Mutations in a minibinder against an IS200-like transposase domain

Target, a bacterial transposase IS200-like domain-containing protein: MPRFARAMAVGCAHHVPQRGNNRQDVFFVDDDRRVYLELLQEQAAKYGLEVWAYCLMSNHVHLVAPPQAEESLAQAIGRTHFRYTQYVNRLHRRSGHLWQGRFY

Starting binder, 89 residues: QEESEEEEEENKEKFRRKAKKKFKKFKKIAKKNGLDVKILERVYKTLLEEVFEDDGKKFSEEKLKEILKAIVNFFSALIEKMIKRKKEQ

Computed backbone of the complex, before any changes:
Amino acid sequence: MPRFARAMAVGCAHHVPQRGNNRQDVFFVDDDRRVYLELLQEQAAKYGLEVWAYCLMSNHVHLVAPPQAEESLAQAIGRTHFRYTQYVNRLHRRSGHLWQGRFY
Amino acid sequence: QEESEEEEEENKEKFRRKAKKKFKKFKKIAKKNGLDVKILERVYKTLLEEVFEDDGKKFSEEKLKEILKAIVNFFSALIEKMIKRKKEQ
Repeated sequence: MPRFARAMAVGCAHHVPQRGNNRQDVFFVDDDRRVYLELLQEQAAKYGLEVWAYCLMSNHVHLVAPPQAEESLAQAIGRTHFRYTQYVNRLHRRSGHLWQGRFY
Repeated sequence: QEESEEEEEENKEKFRRKAKKKFKKFKKIAKKNGLDVKILERVYKTLLEEVFEDDGKKFSEEKLKEILKAIVNFFSALIEKMIKRKKEQ
């Protein structure tokens, strides 16, 4: 029964750690990091997320970002990761989920 | 094999000491500028807990140097942004 969701506070910076499923790598070559950042920039602008800082490790990322609306964080991050997963699966001949869900 | 593991552990410990020293400096800068350090401390703890989760990869001195640089750049960017946003209030 116990599930919890992170409280979303508009205008307050949130630390967003996200990692690959089973600690698998999510970035395989330097261009993958560039593609991820381009997708993030696009979606953050679209959904009102200001990304203050990022750190891209091989199998996980750390973002610090304040949302401008209640849905900004989930929309911007979710869309970025969805698009990036499509890119990774196509380019690196993978299938299935790339990112481990934050809610379990 | 065992020698490689001992060298890797020494590299990890050296990394932790360097990271702690760098983060202490970042906290001083943040406090001097009136920033709340709680988010910095939370991010630092999580980063340090996860930095060695690249299992299956060797943590050579060169690899850890690159990771430290990424962490330093991350905190530099974060603090710069926080200062800028505080000034805009």

The site is a face of the target's β-strands and the adjoining loops. Binder helix 2 lies across target His15, Pro17 and His62, and its end and the following loop reach target Arg23, Asp25 and Asn59. Binder helix 3 covers a mostly nonpolar stretch of the target, from Met57 past Cys55, Ala53 and Val64 to Trp52, with Glu50 at the edge. Both chains start with a Glu50; all mutations are in the binder.

Every structure and every effect on binding described here comes from computation, not experiment. Each mutant is made from and compared with the reference, the best design so far, which at first is the starting binder.

1. D54A+F74R+L78I+R85Y ranks far worse, and the mutant cannot be placed reliably on the target. In the reference, binder Phe74 rests on target Ala53, Tyr54, Cys55 and Val64, with binder Leu78 alongside. Burying a charged arginine there is a likely cause, although R85Y also removes the charge that pairs with target Glu50, and the mutations cannot be judged separately.

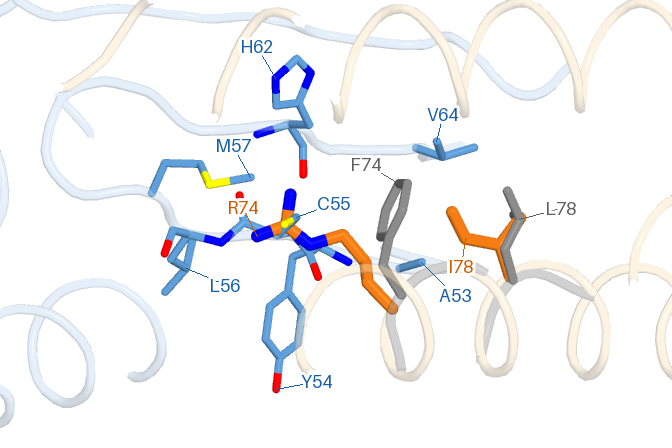
F74R and L78I laid onto the reference pose near target Ala53, Tyr54, Cys55 and Val64, with old side chains gray, new ones orange and target residues blue. Throughout, dashed lines are the polar contacts of just the one model drawn; a bond that most other predictions lack is treated as absent in the text.

2. E53A+K63P+F74Q+R85Y is computed to be strongly unfavorable, with no dependable bound structure. Glutamine is uncharged but still a polar substitute for the binder's Phe74 ring. Alanine cannot keep the salt bridge from binder Glu53 to target Arg23, and proline may distort helix 3, so several causes are plausible.

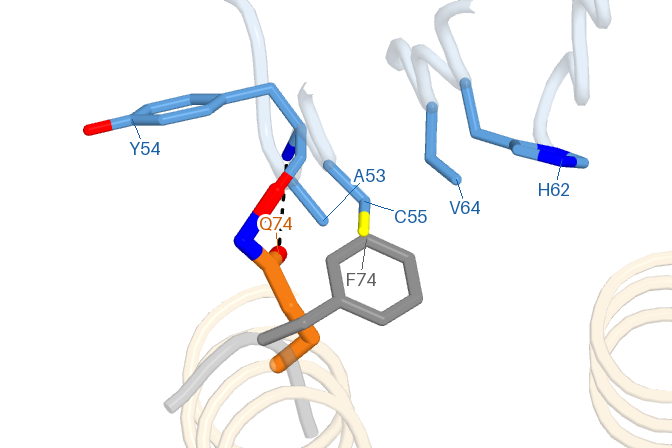
F74Q beside target Ala53, Tyr54, Cys55, His62 and Val64.

3. E50M+E53Y leaves predicted affinity about the same. Binder Glu50 hydrogen-bonds to target His62, whereas methionine spreads over target Pro17, Arg19, His60 and His62. Binder Tyr53 gives up the salt bridge to target Arg23 but hydrogen-bonds to its backbone and lies against both target arginines. The added packing may simply offset the lost polar contacts, and neither mutation is kept.

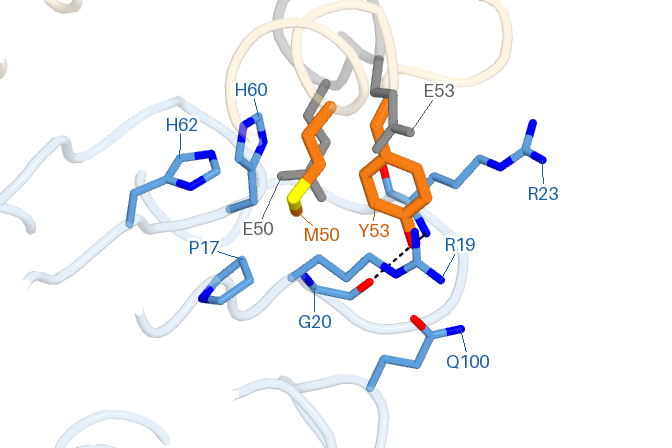
E50M and E53Y with target Pro17, Arg19, Arg23, His60 and His62.

4. With E50N+E53T, predicted affinity is lower. Binder Asn50 hydrogen-bonds to target Arg19 and touches His60, but the bond to target His62 is gone. Binder Thr53 only grazes the target, and binder Thr46 loses contact with target Pro17. These shorter side chains seem to give up the glutamates' interactions with little packing in return.

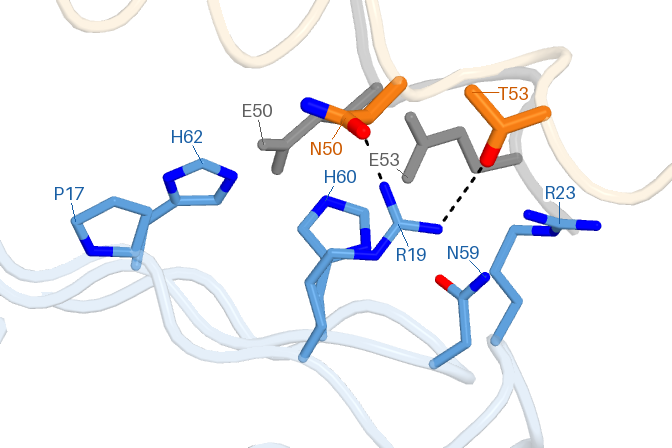
E50N and E53T with target Arg19, Arg23, Asn59, His60 and His62.

5. F74W+L78V ranks far worse and yields no trustworthy complex. Both new residues are hydrophobic, so that property alone is not enough for the target patch around Ala53 and Val64. Tryptophan may be too large for the phenylalanine's place, or valine, shorter and less suited to a helix than leucine, may fail to reach target Trp52.

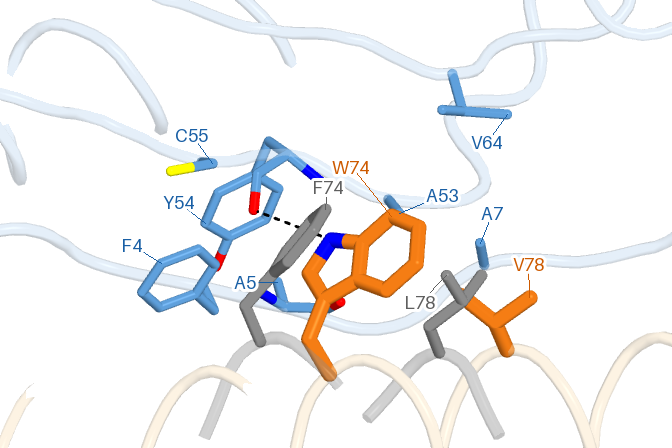
F74W and L78V near target Ala53, Tyr54, Cys55 and Val64.

6. Predicted affinity is much lower for E53Q+D55E+L78S+K81E, whose position on the target is uncertain. Serine removes the nonpolar bulk that binder Leu78 sets against target Trp52, Ala53 and Val64. K81E puts an acid where lysine pairs with target Glu50, and E53Q neutralizes the partner of target Arg23. Any of these could contribute.

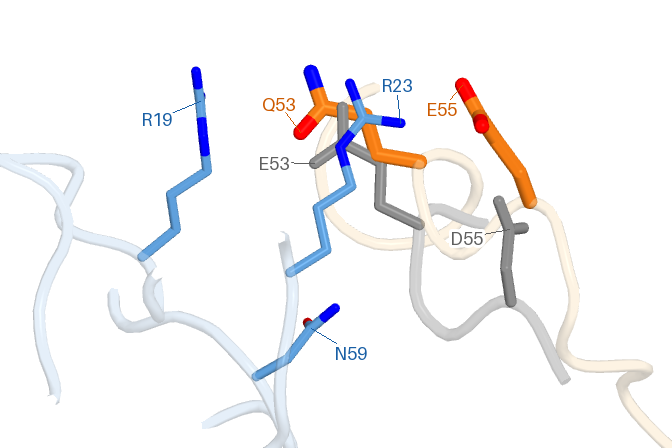
E53Q and D55E laid onto the reference pose near target Arg19, Arg23 and Asn59.

7. V51L+D55N is computed to be roughly neutral and is not carried forward. Binder Val51 has no lasting contact with the target, and leucine only just reaches target His60. Binder Asn55 loses the aspartate's faint contact with target Arg23. Nearby binder residues pack a little more, without evident benefit.

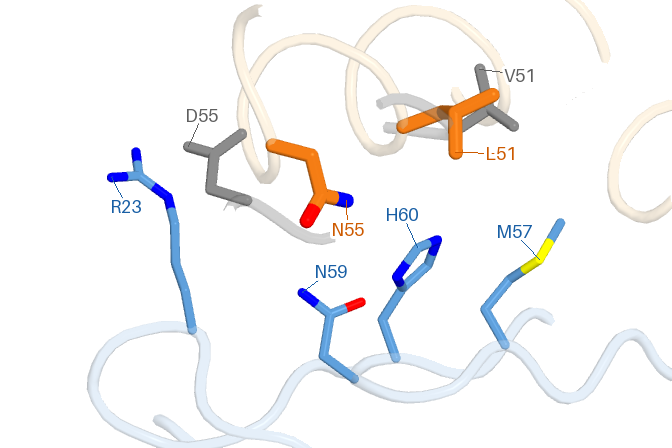
V51L and D55N with target Arg23, Met57, Asn59 and His60.

8. V43S+D54Q+A77V+R85K ranks level with the reference, which stays. Serine weakens the packing on target His15, while binder Gln54 and Val77 pick up contacts with target Asn59 and Ala53, so small losses and gains may cancel. Binder Lys85 keeps both the salt bridge to target Glu50 and the packing on target Trp52, suggesting that either long, positive side chain can serve.

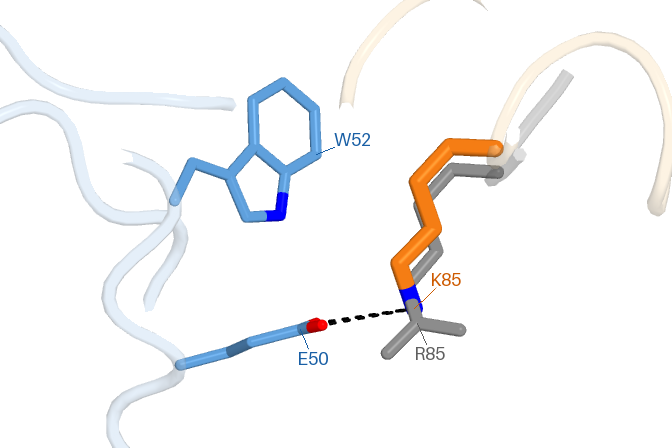
R85K beside target Glu50 and Trp52.

9. A70R is computed to be favorable and becomes the reference. Binder Ala70 hardly reaches target Cys55, whereas arginine is long enough to lie against target Arg33. Elsewhere, binder Arg85 gains a hydrogen bond to the backbone of target Gly11, and binder Leu78 loses contact with target Ala53. Greater reach may be the benefit, but it brings two positive charges together, so these contacts explain the gain only partly.

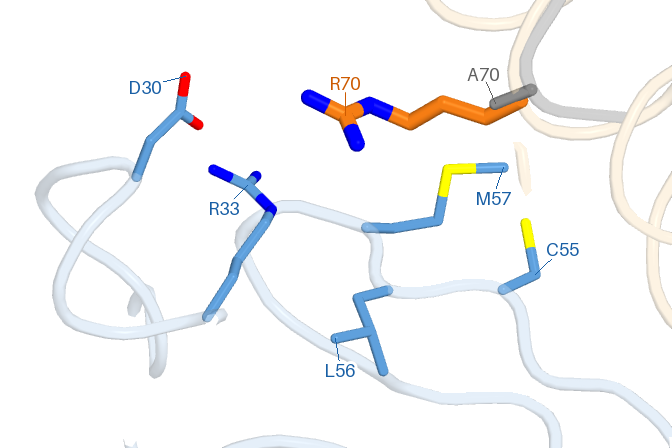
A70R with target Asp30, Arg33, Cys55 and Met57.

10. I39F+I67Y gives higher predicted affinity, and both mutations join A70R in the reference. Binder Ile39 touches target Ala13, while phenylalanine reaches the target strand residues His15 and Val64. Binder Tyr67 keeps the isoleucine's contact with target Met57 and adds a hydrogen bond to target Ser58. Either ring could account for the gain, one by covering more of the sheet and the other through its hydroxyl.

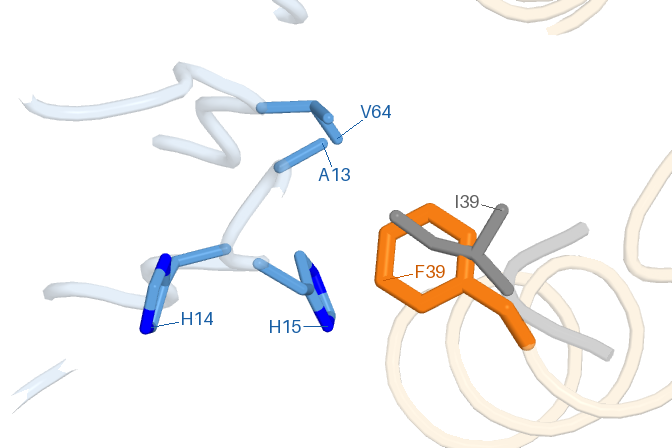
I39F with target Ala13, His14, His15 and Val64.

11. K58R makes no appreciable difference to the ranking and is not kept. Neither lysine nor arginine at this binder loop position holds a contact with the target, and the charge is unchanged.

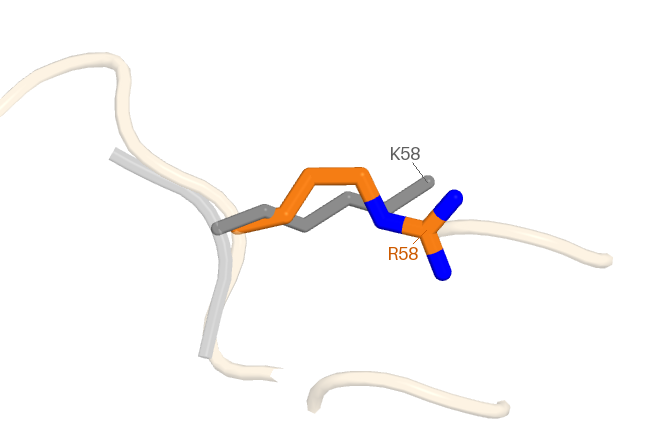
K58R, with no target residue near enough to draw.

12. E53A+Y67F+F74V+R85E is computed to be highly unfavorable, and no reliable binding mode emerges. Valine is probably too small to cover the patch under binder Phe74. Y67F also removes the hydroxyl available to target Ser58, and R85E turns the partner of target Glu50 into a like charge.

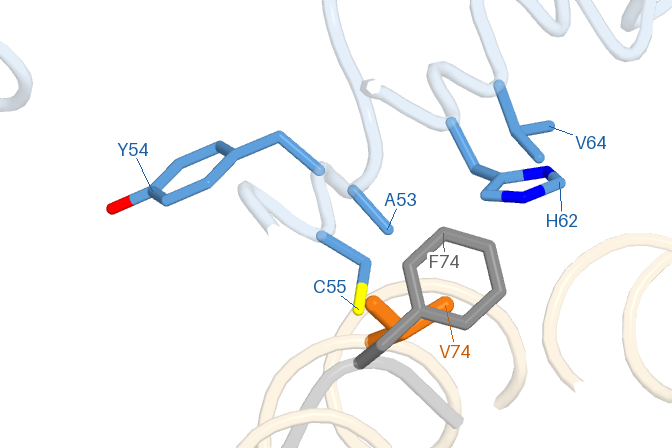
F74V laid onto the reference pose near target Ala53, Tyr54, Cys55 and Val64.

13. Predicted affinity is essentially unchanged by V43I+D54V, so the reference stands. Binder Ile43 sits on target His15 as valine does, and binder Val54 makes firmer contact with target Asn59 than aspartate does. Helix 3 gains some packing while binder Arg85 loses its bond to target Gly11, apparently an even trade.

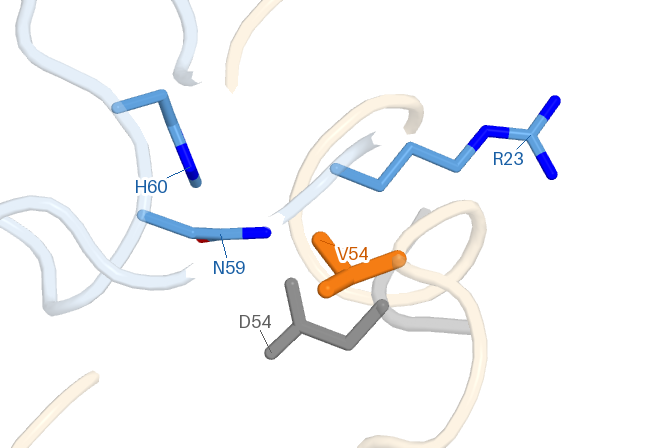
D54V with target Arg23, Asn59 and His60.

14. F39R+V43L+L47Y+A77V ranks far worse. Binder Arg39 hydrogen-bonds to the backbone of target Ala13 but abandons the phenylalanine's packing on target His15 and Val64. Binder Leu43 stays on target His15, and binder Tyr47 and Val77 add contacts with target Cys55 and Ala53. However, binder Thr46 leaves target Pro17, and binder Tyr67 loses its bond to target Ser58. The missing ring, or a helix displaced by bulkier residues, may outweigh the additions, which include a salt bridge from binder Asp54 to target Arg19.

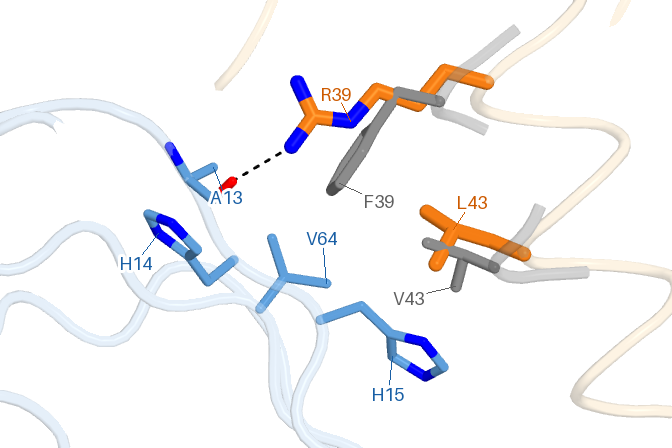
F39R and V43L with target Ala13, His14, His15 and Val64.

15. For V43R+E66G+R70Y+F74I, predicted affinity is far lower and the complex is poorly defined. Branched isoleucine probably cannot reproduce the broad, flat contact of binder Phe74. In addition, tyrosine cannot form the salt bridge that binder Arg70 makes with target Asp30 in the current reference, V43R puts a large charged group by target His15, and glycine tends to weaken a helix.

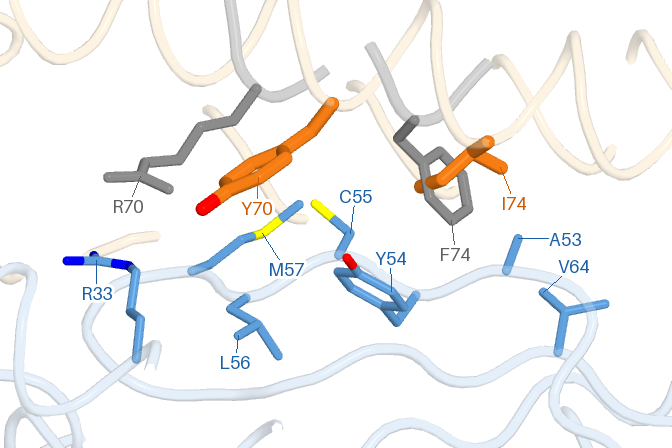
R70Y and F74I with target Arg33, Ala53, Cys55, Met57 and Val64.

16. K81L is computed to be unfavorable. Both side chains lie against target Trp52, so the direct contacts do not explain the loss. Binder Arg85 loses its bond to target Gly11, but that also happens without penalty in mutant 13. A positive charge near target Glu50 may help, even though binder Lys81 forms no salt bridge in this reference.

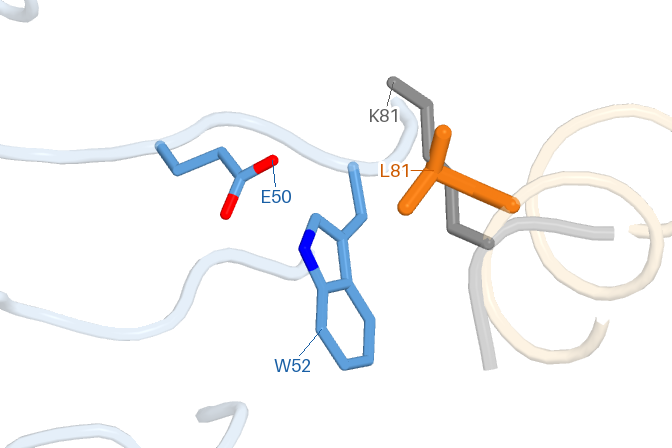
K81L beside target Glu50 and Trp52.

17. V43A+E53Q+K63L+R85E ranks worse. Binder Glu85 still rests on target Trp52, but it faces target Glu50 with a like charge instead of a salt bridge and no longer bonds to target Gly11. Repulsion is a plausible cause. It is not isolated, since binder Ala43 also loses most of the contact with target His15, and binder Gln53 loses a backbone hydrogen bond to target Arg23.

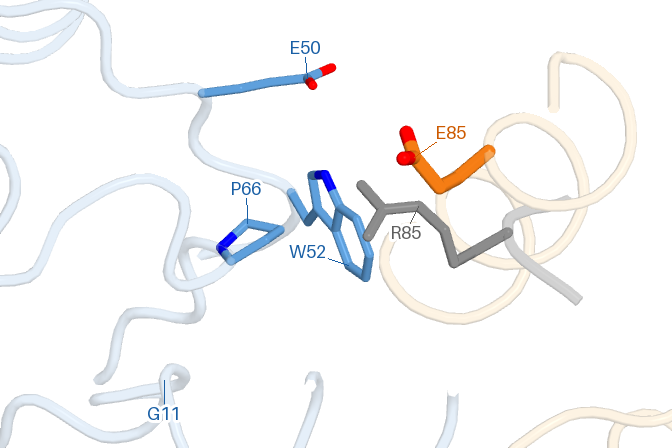
R85E with target Gly11, Glu50, Trp52 and Pro66.

18. L47M+E50Y+R70L+K81R ranks better, and all four mutations are kept. Binder Met47 extends the leucine's contact with target His62 to Cys55. Binder Tyr50 trades the glutamate's hydrogen bond for packing across target Pro17, Arg19, His60 and His62. Binder Leu70 settles on target Met57, giving up both the salt bridge to target Asp30 and the like-charge contact with target Arg33. Binder Arg81 pairs with target Glu50 while staying on Trp52. In addition, binder Val51 now touches target Met57, and the hydrogen bond from binder Tyr67 shifts to the backbone of target Ser58. Broader packing and the new charge pair probably both help, but no single mutation can be credited.

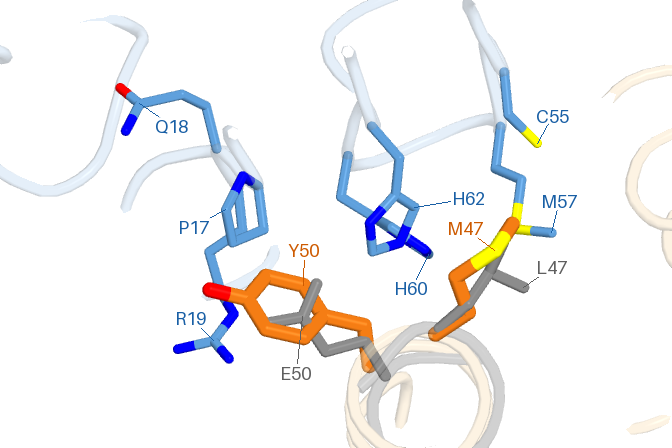
L47M and E50Y with target Pro17, Arg19, Cys55, His60 and His62.

Mutant 18 is the best design overall. It carries I39F+L47M+E50Y+I67Y+A70L+K81R, ranks far better than the starting binder and has a confidently predicted interface.

Final binder: QEESEEEEEENKEKFRRKAKKKFKKFKKIAKKNGLDVKFLERVYKTMLEYVFEDDGKKFSEEKLKEYLKLIVNFFSALIERMIKRKKEQ

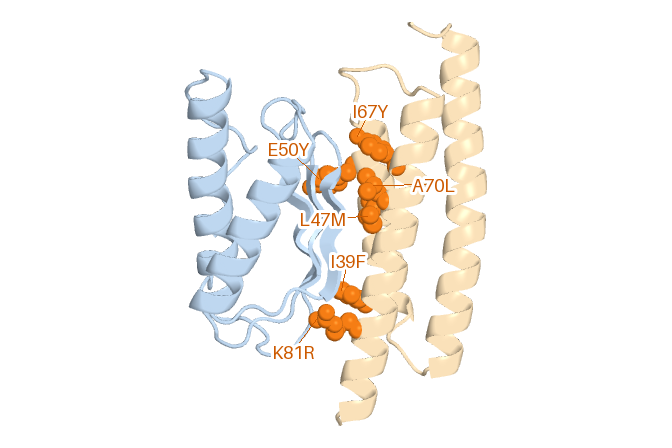
The whole final complex, with the target pale blue, the binder pale orange and the side chains that differ from the start as orange spheres.

Against this target, the predictions favor a closely fitted hydrophobic center on helix 3: binder Phe74 over target Ala53, Tyr54, Cys55 and Val64, and binder Leu78 reaching target Trp52. Every mutant that replaces either ranks far worse, even with hydrophobic substitutes, although neither is ever changed alone.

Around that center, they favor aromatic and nonpolar side chains that cover more of the sheet. On helix 2, binder Phe39, Val43 and Thr46 surround target His15, Met47 spans target Cys55 and His62, and Tyr50 covers target Pro17, Arg19 and His60. On helix 3, binder Tyr67, Leu70 and Ile71 gather on target Met57, with the tyrosine also bonding to target Ser58. Most of these gains come in combinations; only position 70 shows on its own that a longer side chain, arginine, ranks above alanine.

At the edge, the predictions favor long, positive side chains at binder positions 81 and 85, which can lie on target Trp52 and pair with target Glu50. They argue against acids at those positions, leucine at 81, charged or polar residues in the hydrophobic center, and short polar residues at binder 50 and 53 together. Arginine at binder 39 is also suspect, while the mutations tried at binder loop positions 54, 55 and 58 show no predicted benefit.